User: The target is the initial dioxygenase ferredoxin DbtAb from Burkholderiaceae.

Target sequence: MGNKVYLCEVQCVPEGKMKRVDVEGLQPLAVFNVGSQFYVTSNICTHNVAVLTDGYFEGEIVECPLHGGSFNVKTGEPCSFPCEIPVKTYETVVENGKIYIAE

Starting minibinder: SNYMAYRKYPVVVEYEGRTFFAYVQPIGKRVYVMEVVDGKLQDAIVKTYKKEEIENLTDEEIGELALKYLKEQ

Predicted structure:
Amino acid sequence: MGNKVYLCEVQCVPEGKMKRVDVEGLQPLAVFNVGSQFYVTSNICTHNVAVLTDGYFEGEIVECPLHGGSFNVKTGEPCSFPCEIPVKTYETVVENGKIYIAE
Amino acid sequence: SNYMAYRKYPVVVEYEGRTFFAYVQPIGKRVYVMEVVDGKLQDAIVKTYKKEEIENLTDEEIGELALKYLKEQ
Repeated sequence: MGNKVYLCEVQCVPEGKMKRVDVEGLQPLAVFNVGSQFYVTSNICTHNVAVLTDGYFEGEIVECPLHGGSFNVKTGEPCSFPCEIPVKTYETVVENGKIYIAE
Repeated sequence: SNYMAYRKYPVVVEYEGRTFFAYVQPIGKRVYVMEVVDGKLQDAIVKTYKKEEIENLTDEEIGELALKYLKEQ
């Protein structure tokens, strides 16, 4: 049986915005709002140790602030050179205005 | 959308016997130039541009910008 882990309120992540969320026992997370759907990935760029929420986000693409890597936030897949390794994604649950991930 | 499509492959630029990869980060409006030594990527040189300066660059134009920047170093 999977548990869900609370991240933040939906209003904390407006349309087209992203937010860092730190949960004890997990690596840093990034929450993205794309068309009023919420997606969650690891916040650590797989090309080098950089925080994605410090970068640039538009549509469904986040650009790493160091060395220009980019990822699709829905799938975690790298979009361009130099990134080749996907970022981890999490199953997102939204209930009663709250955003969770399923463990 | 006016953003250039992301490229899976960088533009290859040769300068003074050295090999560089050049690529564009459209949301951040940056062009990166990264030297390749013995098949390994080195530190990137980066310059930020205005949207209208980079949104429709061809591979040839990216290569030309990279060469210009390398000559200025």

All structures and binding effects here are computed predictions, not measurements.

How would you describe the impact of the binder mutations p.Lys8Arg and p.Gln25Asp together?

Expert: Strongly negative, as predicted. Binder Lys8 grazes target Phe81, while strand residue Gln25 lies against target Glu63 and Gly68 and hydrogen-bonds to the Cys64 backbone. The variant cannot be placed reliably. Aspartate may repel Glu63, but neither mutation is isolated.

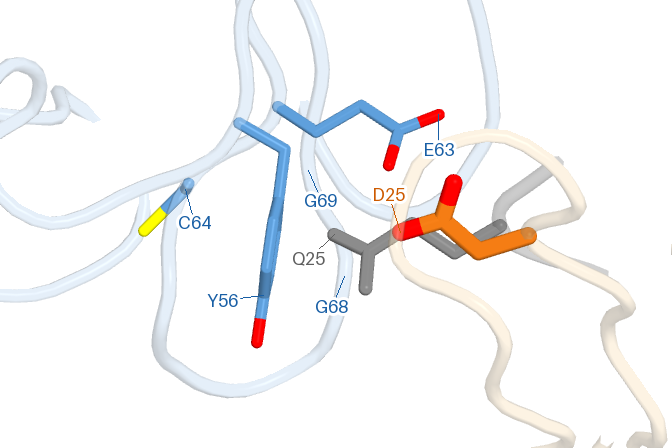
p.Gln25Asp laid onto the earlier pose near target Glu63, Cys64 and Gly68, with the old side chain gray, the new orange and target residues blue. The close-ups each come from a single predicted structure, whose polar contacts are dashed; the discussion ignores those that don't recur across predictions.

User: Is the p.Lys51Arg variant a stronger or weaker binder than the starting design?

Expert: A stronger one, by prediction. Binder loop residue Lys51 has no lasting contact, whereas arginine forms a salt bridge with target Glu58, perhaps through its longer reach. Binder Tyr3 also settles against target Ile61. This becomes the best design so far.

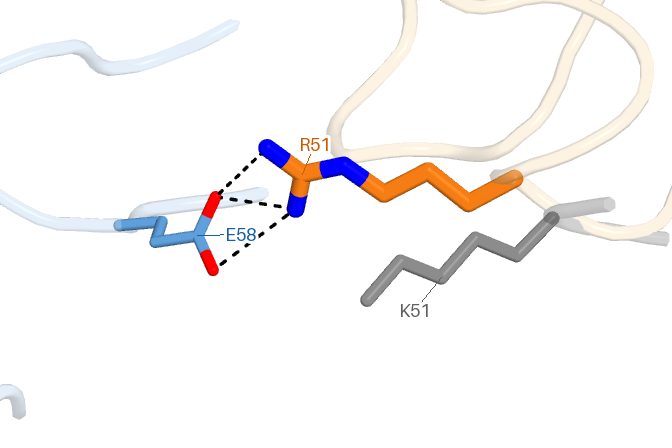
p.Lys51Arg with target Glu58.

User: Describe the binding consequence of p.Pro26Tyr.

Expert: A large predicted decline. Binder loop residue Pro26 only brushes target Glu63. Tyrosine adds a backbone hydrogen bond to it, and binder Gln25 meets target Tyr56. These gains do not explain the decline; proline's rigidity may help shape the loop.

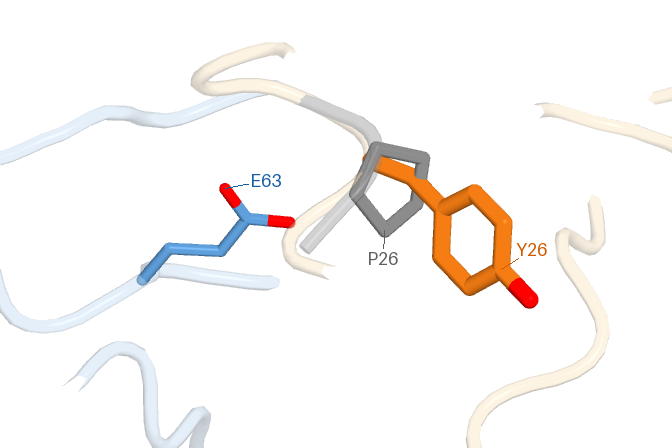
p.Pro26Tyr with target Glu63.

User: What impact does p.Tyr3Asn have on binding?

Expert: A strongly negative one, the predictions say. Binder loop residue Tyr3 hydrogen-bonds to target Glu58 and rests against Ile61. The shorter asparagine loses the bond and hardly reaches Ile61, which plausibly accounts for the cost in this design.

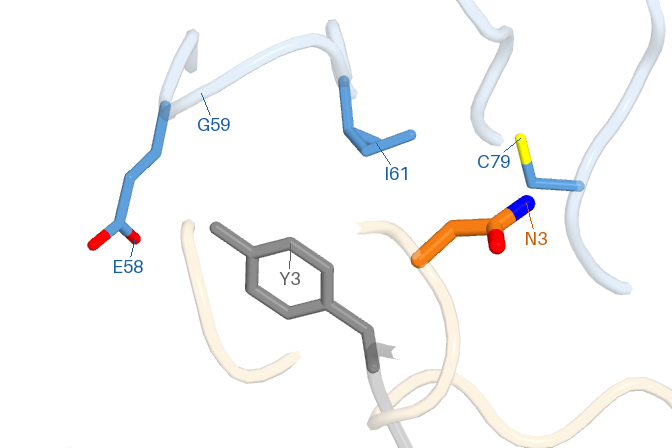
p.Tyr3Asn with target Glu58 and Ile61.

User: Is p.Gly28Ser stronger or weaker than the best design so far?

Expert: Weaker, as modelled. Binder Gly28 hydrogen-bonds through its backbone to target Glu63. Serine keeps that bond, adds another to Glu63 and touches target Tyr56. The contacts leave the loss unexplained, though this loop may need a shape that glycine adopts more easily.

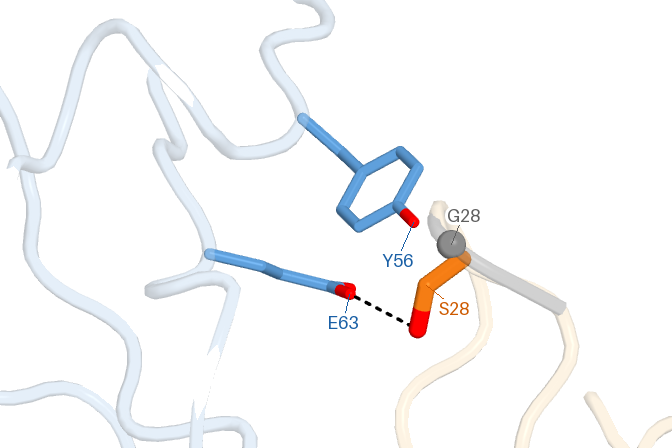
p.Gly28Ser with target Tyr56 and Glu63.

User: Briefly, what is the binding consequence of p.Arg7Met?

Expert: A steep computed decline. At this binder loop position, both residues make the same backbone-to-backbone hydrogen bond with target Phe81, so the contacts offer no explanation. Arginine's positive charge might suit this acidic target from a distance.

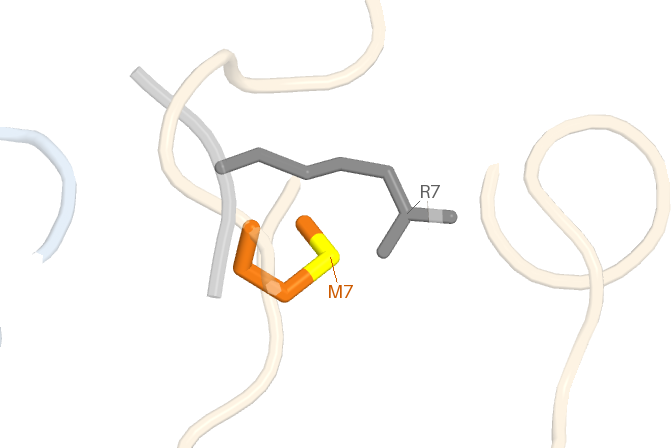
p.Arg7Met, with no target residue close enough to be drawn.

User: How would you describe the impact of p.Tyr23Ile?

Expert: Positive, according to the predictions. Binder strand residue Tyr23 hydrogen-bonds to the target His67 backbone and lies against Phe81 and Pro82. Isoleucine gives up the bond and sits against Gly68 and Phe81. Binder Tyr32 now reaches target Leu66, and binder Leu41 reaches target Pro82, suggesting that a compact hydrophobic residue lets its neighbors fit closer. This is now the best design so far, with Arg51 retained.

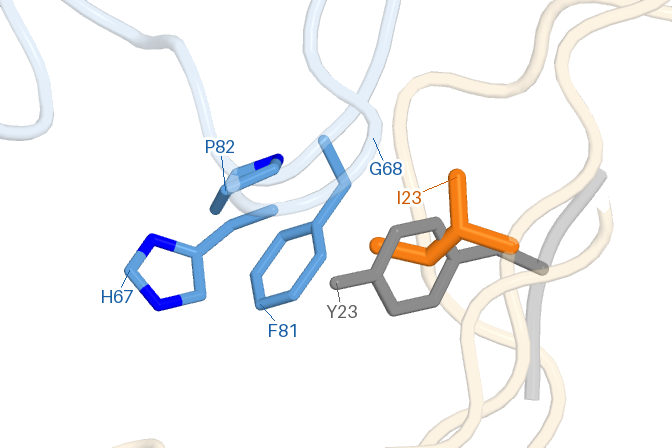
p.Tyr23Ile with target His67, Gly68, Phe81 and Pro82.

User: Do p.Gln25Ser and p.Arg51Lys together give a stronger binder or a weaker one?

Expert: A weaker one, by prediction. Binder Gln25 by now hydrogen-bonds to the backbones of target Cys64 and Gly69; serine bonds to Glu63 instead. The reversion at binder position 51 removes its salt bridge to target Glu58, although binder Lys29 forms one. The pose shifts, and binder Tyr6 loses target Glu63 and Ser70. Either mutation could contribute.

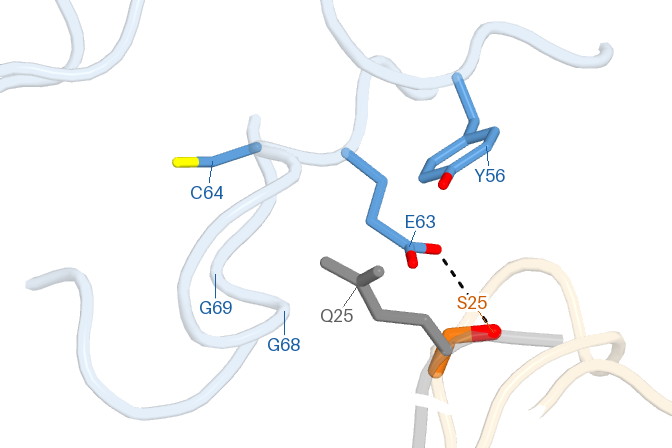
p.Gln25Ser with target Glu63, Cys64, Gly68 and Gly69.

User: Sum up the binding consequence of p.Gln25Ser with p.Pro26Phe.

Expert: A large modelled decline. Binder Ser25 again trades the target backbone bonds for one to Glu63, and binder Phe26 loses proline's faint touch on that residue. Despite new hydrogen bonds from binder Lys8 and Tyr32, binder Tyr6 again leaves target Glu63 and Ser70. Lost backbone bonds and lost proline rigidity may both matter.

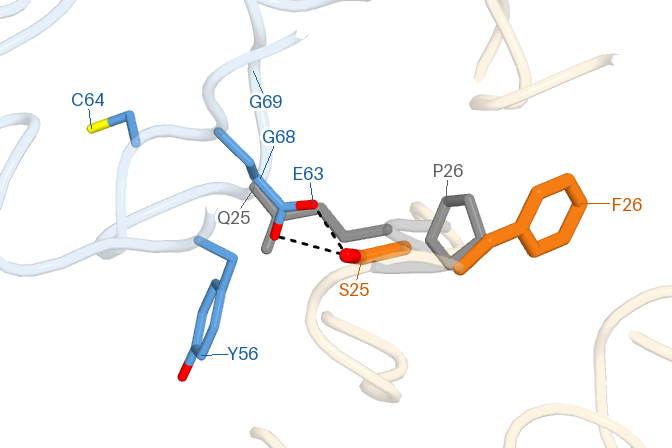
p.Gln25Ser and p.Pro26Phe with target Glu63, Cys64, Gly68 and Gly69.

User: What impact do p.Tyr6Met and p.Phe21Asn have together?

Expert: A strongly negative one, as computed. Binder loop residue Tyr6 covers target Ile61, Glu63, Ser70, Cys79 and Ser80, and hydrogen-bonds to Glu63; methionine keeps only Cys79. On the binder strand, Asn21 still touches target Phe81 but lacks phenylalanine's nonpolar ring. Binder Gln25 switches partners, and binder Ile27 loses its bond to target Glu63. The lost tyrosine contacts are a plausible cause, though not an isolated one.

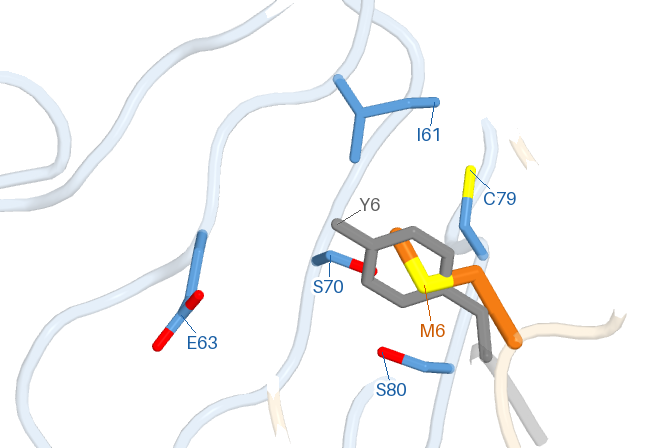
p.Tyr6Met with target Ile61, Glu63, Ser70, Cys79 and Ser80.

User: Is the variant with p.Phe21Ile and p.Ile27Asp stronger or weaker?

Expert: Far weaker, by prediction, with no trustworthy pose. Beforehand, binder Phe21 leans on target Phe81, and binder loop residue Ile27 nestles among target Tyr56, Phe57, Glu58, Ile61 and Glu63. Aspartate would put negative charge into a partly hydrophobic site flanked by glutamates, though losing the ring at position 21 may also hurt.

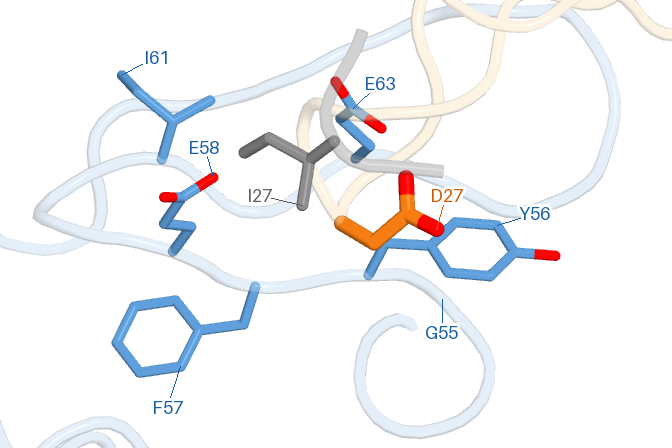
p.Ile27Asp laid onto the earlier pose near target Tyr56, Phe57, Glu58, Ile61 and Glu63.

User: What is the binding consequence of p.Gln25His?

Expert: A large predicted decline. Binder His25 stays against target Glu63 and Gly68 and touches Gly69, but replaces glutamine's bonds to the Cys64 and Gly69 backbones with one to Gly68. The backbone bond to target Phe81 also moves from binder Arg7 to Lys8. Glutamine's length and amide seem suited to this target loop, consistent with the aspartate and serine variants.

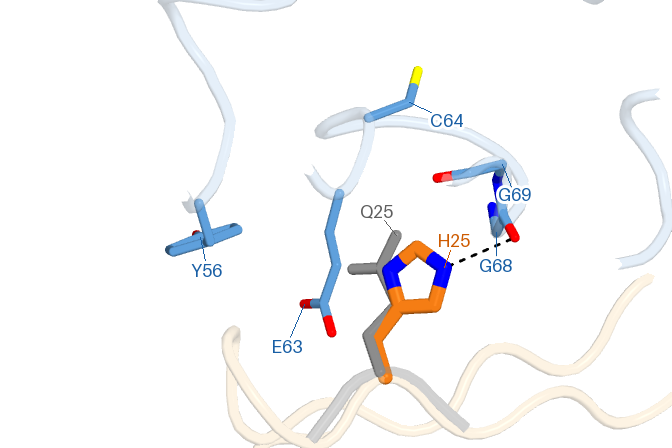
p.Gln25His with target Glu63, Cys64, Gly68 and Gly69.

User: How would you describe the impact of p.Tyr3Asn with p.Phe21Tyr?

Expert: Positive, as modelled. Binder Tyr3 no longer has a persistent target contact in the best design so far, and Asn3 has none either, which may be why this swap is now tolerated. Binder Tyr21 keeps an aromatic ring against target Phe81, while binder Leu41 loses touch with it. The contacts do not explain the gain, and neither mutation can be credited alone. Both are carried forward.

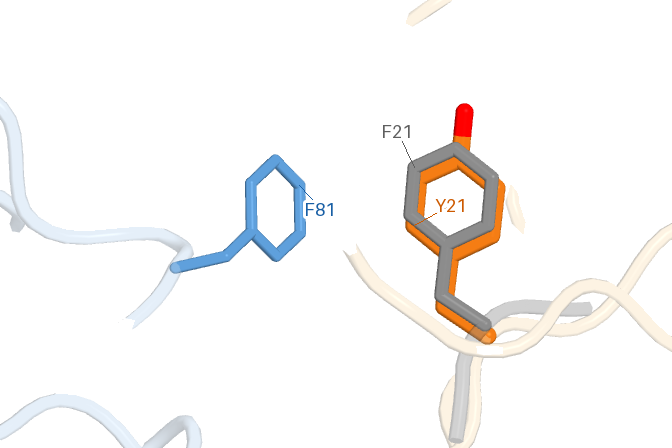
p.Phe21Tyr with target Phe81.

User: Is p.Ile27Val stronger or weaker than that design?

Expert: Weaker, the predictions say. Binder Val27 keeps the backbone bond to target Glu63 and still touches Tyr56 and Glu58, but loses Phe57 and Ile61. Isoleucine's extra carbon probably fills the hydrophobic part of the site.

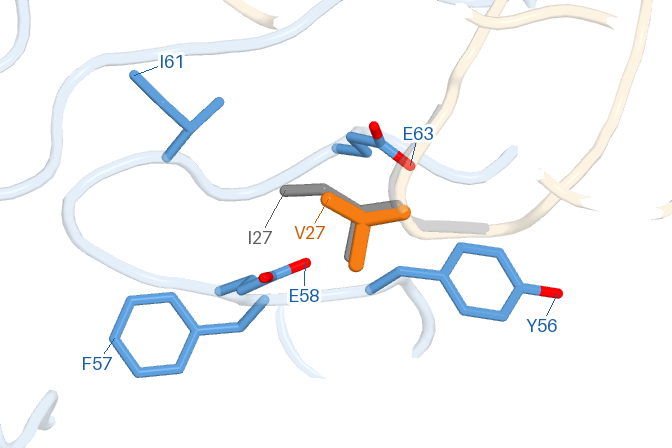
p.Ile27Val with target Tyr56, Phe57, Glu58, Ile61 and Glu63.

User: Sum up the binding consequence of p.Pro10Met with p.Arg30Trp.

Expert: A steep computed decline. Binder loop residue Pro10 rests on target Phe81, and binder strand residue Arg30 on target Tyr56. The variant has no dependable pose, so its contacts are unknown. A looser loop, tryptophan's bulk or the lost charge could be responsible.

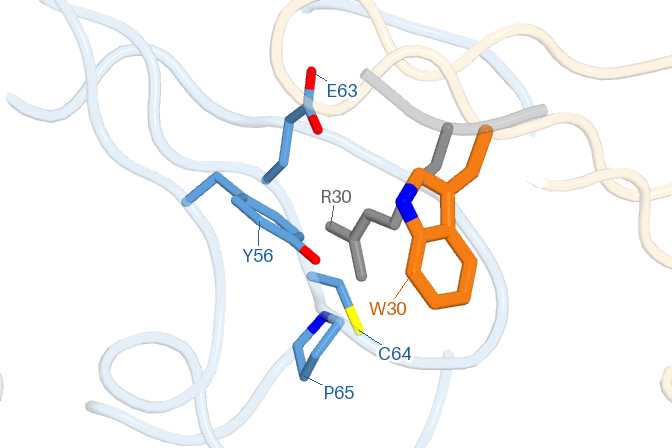
p.Arg30Trp laid onto the earlier pose near target Tyr56, Glu63, Cys64 and Pro65.

User: What impact does p.Arg7Tyr have?

Expert: A negative one, by prediction. Binder Arg7 offers only its backbone bond to target Phe81. Tyrosine spreads over target Pro78, Cys79, Ser80, Phe81 and Cys83, bonding to the Phe81 and Cys83 backbones, and binder Lys8 gains contacts too. However, binder Tyr6 loses target Ile61 and Glu63. That trade may be unfavorable, and as with methionine, the lost charge may matter.

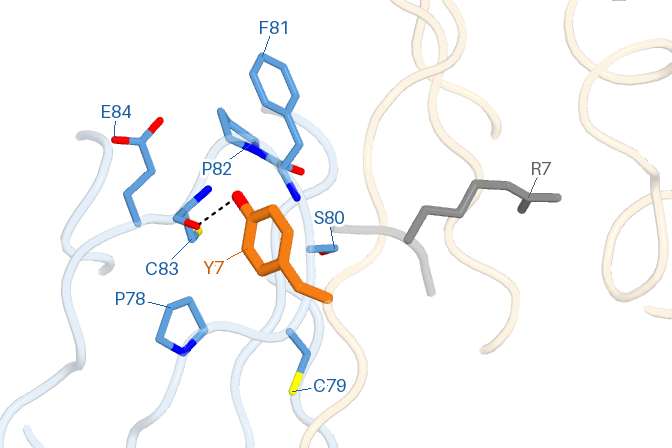
p.Arg7Tyr, with the old binder laid onto the new pose, near target Pro78, Cys79, Ser80, Phe81 and Cys83.

User: Which design is best overall?

Expert: The one carrying p.Tyr3Asn, p.Phe21Tyr, p.Tyr23Ile and p.Lys51Arg. It is predicted to bind far better than the start, with a confidently modelled interface.

Final sequence: SNNMAYRKYPVVVEYEGRTFYAIVQPIGKRVYVMEVVDGKLQDAIVKTYKREEIENLTDEEIGELALKYLKEQ

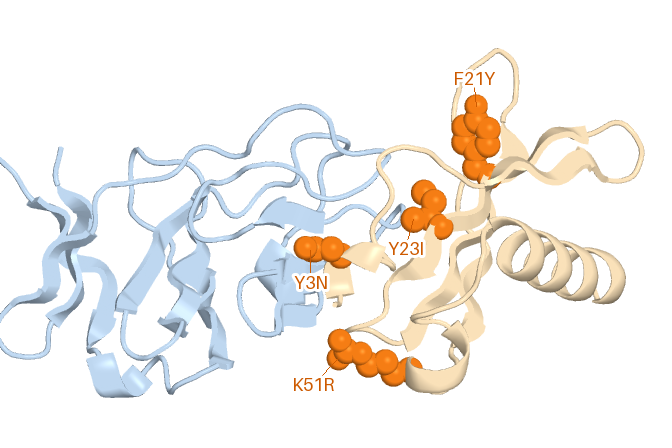
The final complex, with the target pale blue, the binder pale orange and side chains that differ from the start as orange spheres.

User: What does this target want from a binder?

Expert: Around target Glu63, the predictions favor hydrogen bonds from binder Tyr6 and the backbones of Ile27 and Gly28, with Ile27 also filling the site beside target Phe57 and Ile61. They favor binder Gln25 for bonding to the target Cys64 and Gly69 backbones, and binder Arg51 for pairing with target Glu58. Against target Phe81, the favored design places binder Pro10, an aromatic ring at 21 and a compact hydrophobic residue at 23, while binder Tyr32 covers the target loop from Pro65 to Gly68.

The predictions disfavor replacing binder Arg7, Pro26 or Gly28, even when contacts are added, and shortening Ile27. Aspartate near the target's glutamates and changes that pull binder Tyr6 away from target Glu63 also look unfavorable, though that evidence comes mostly from combined mutations.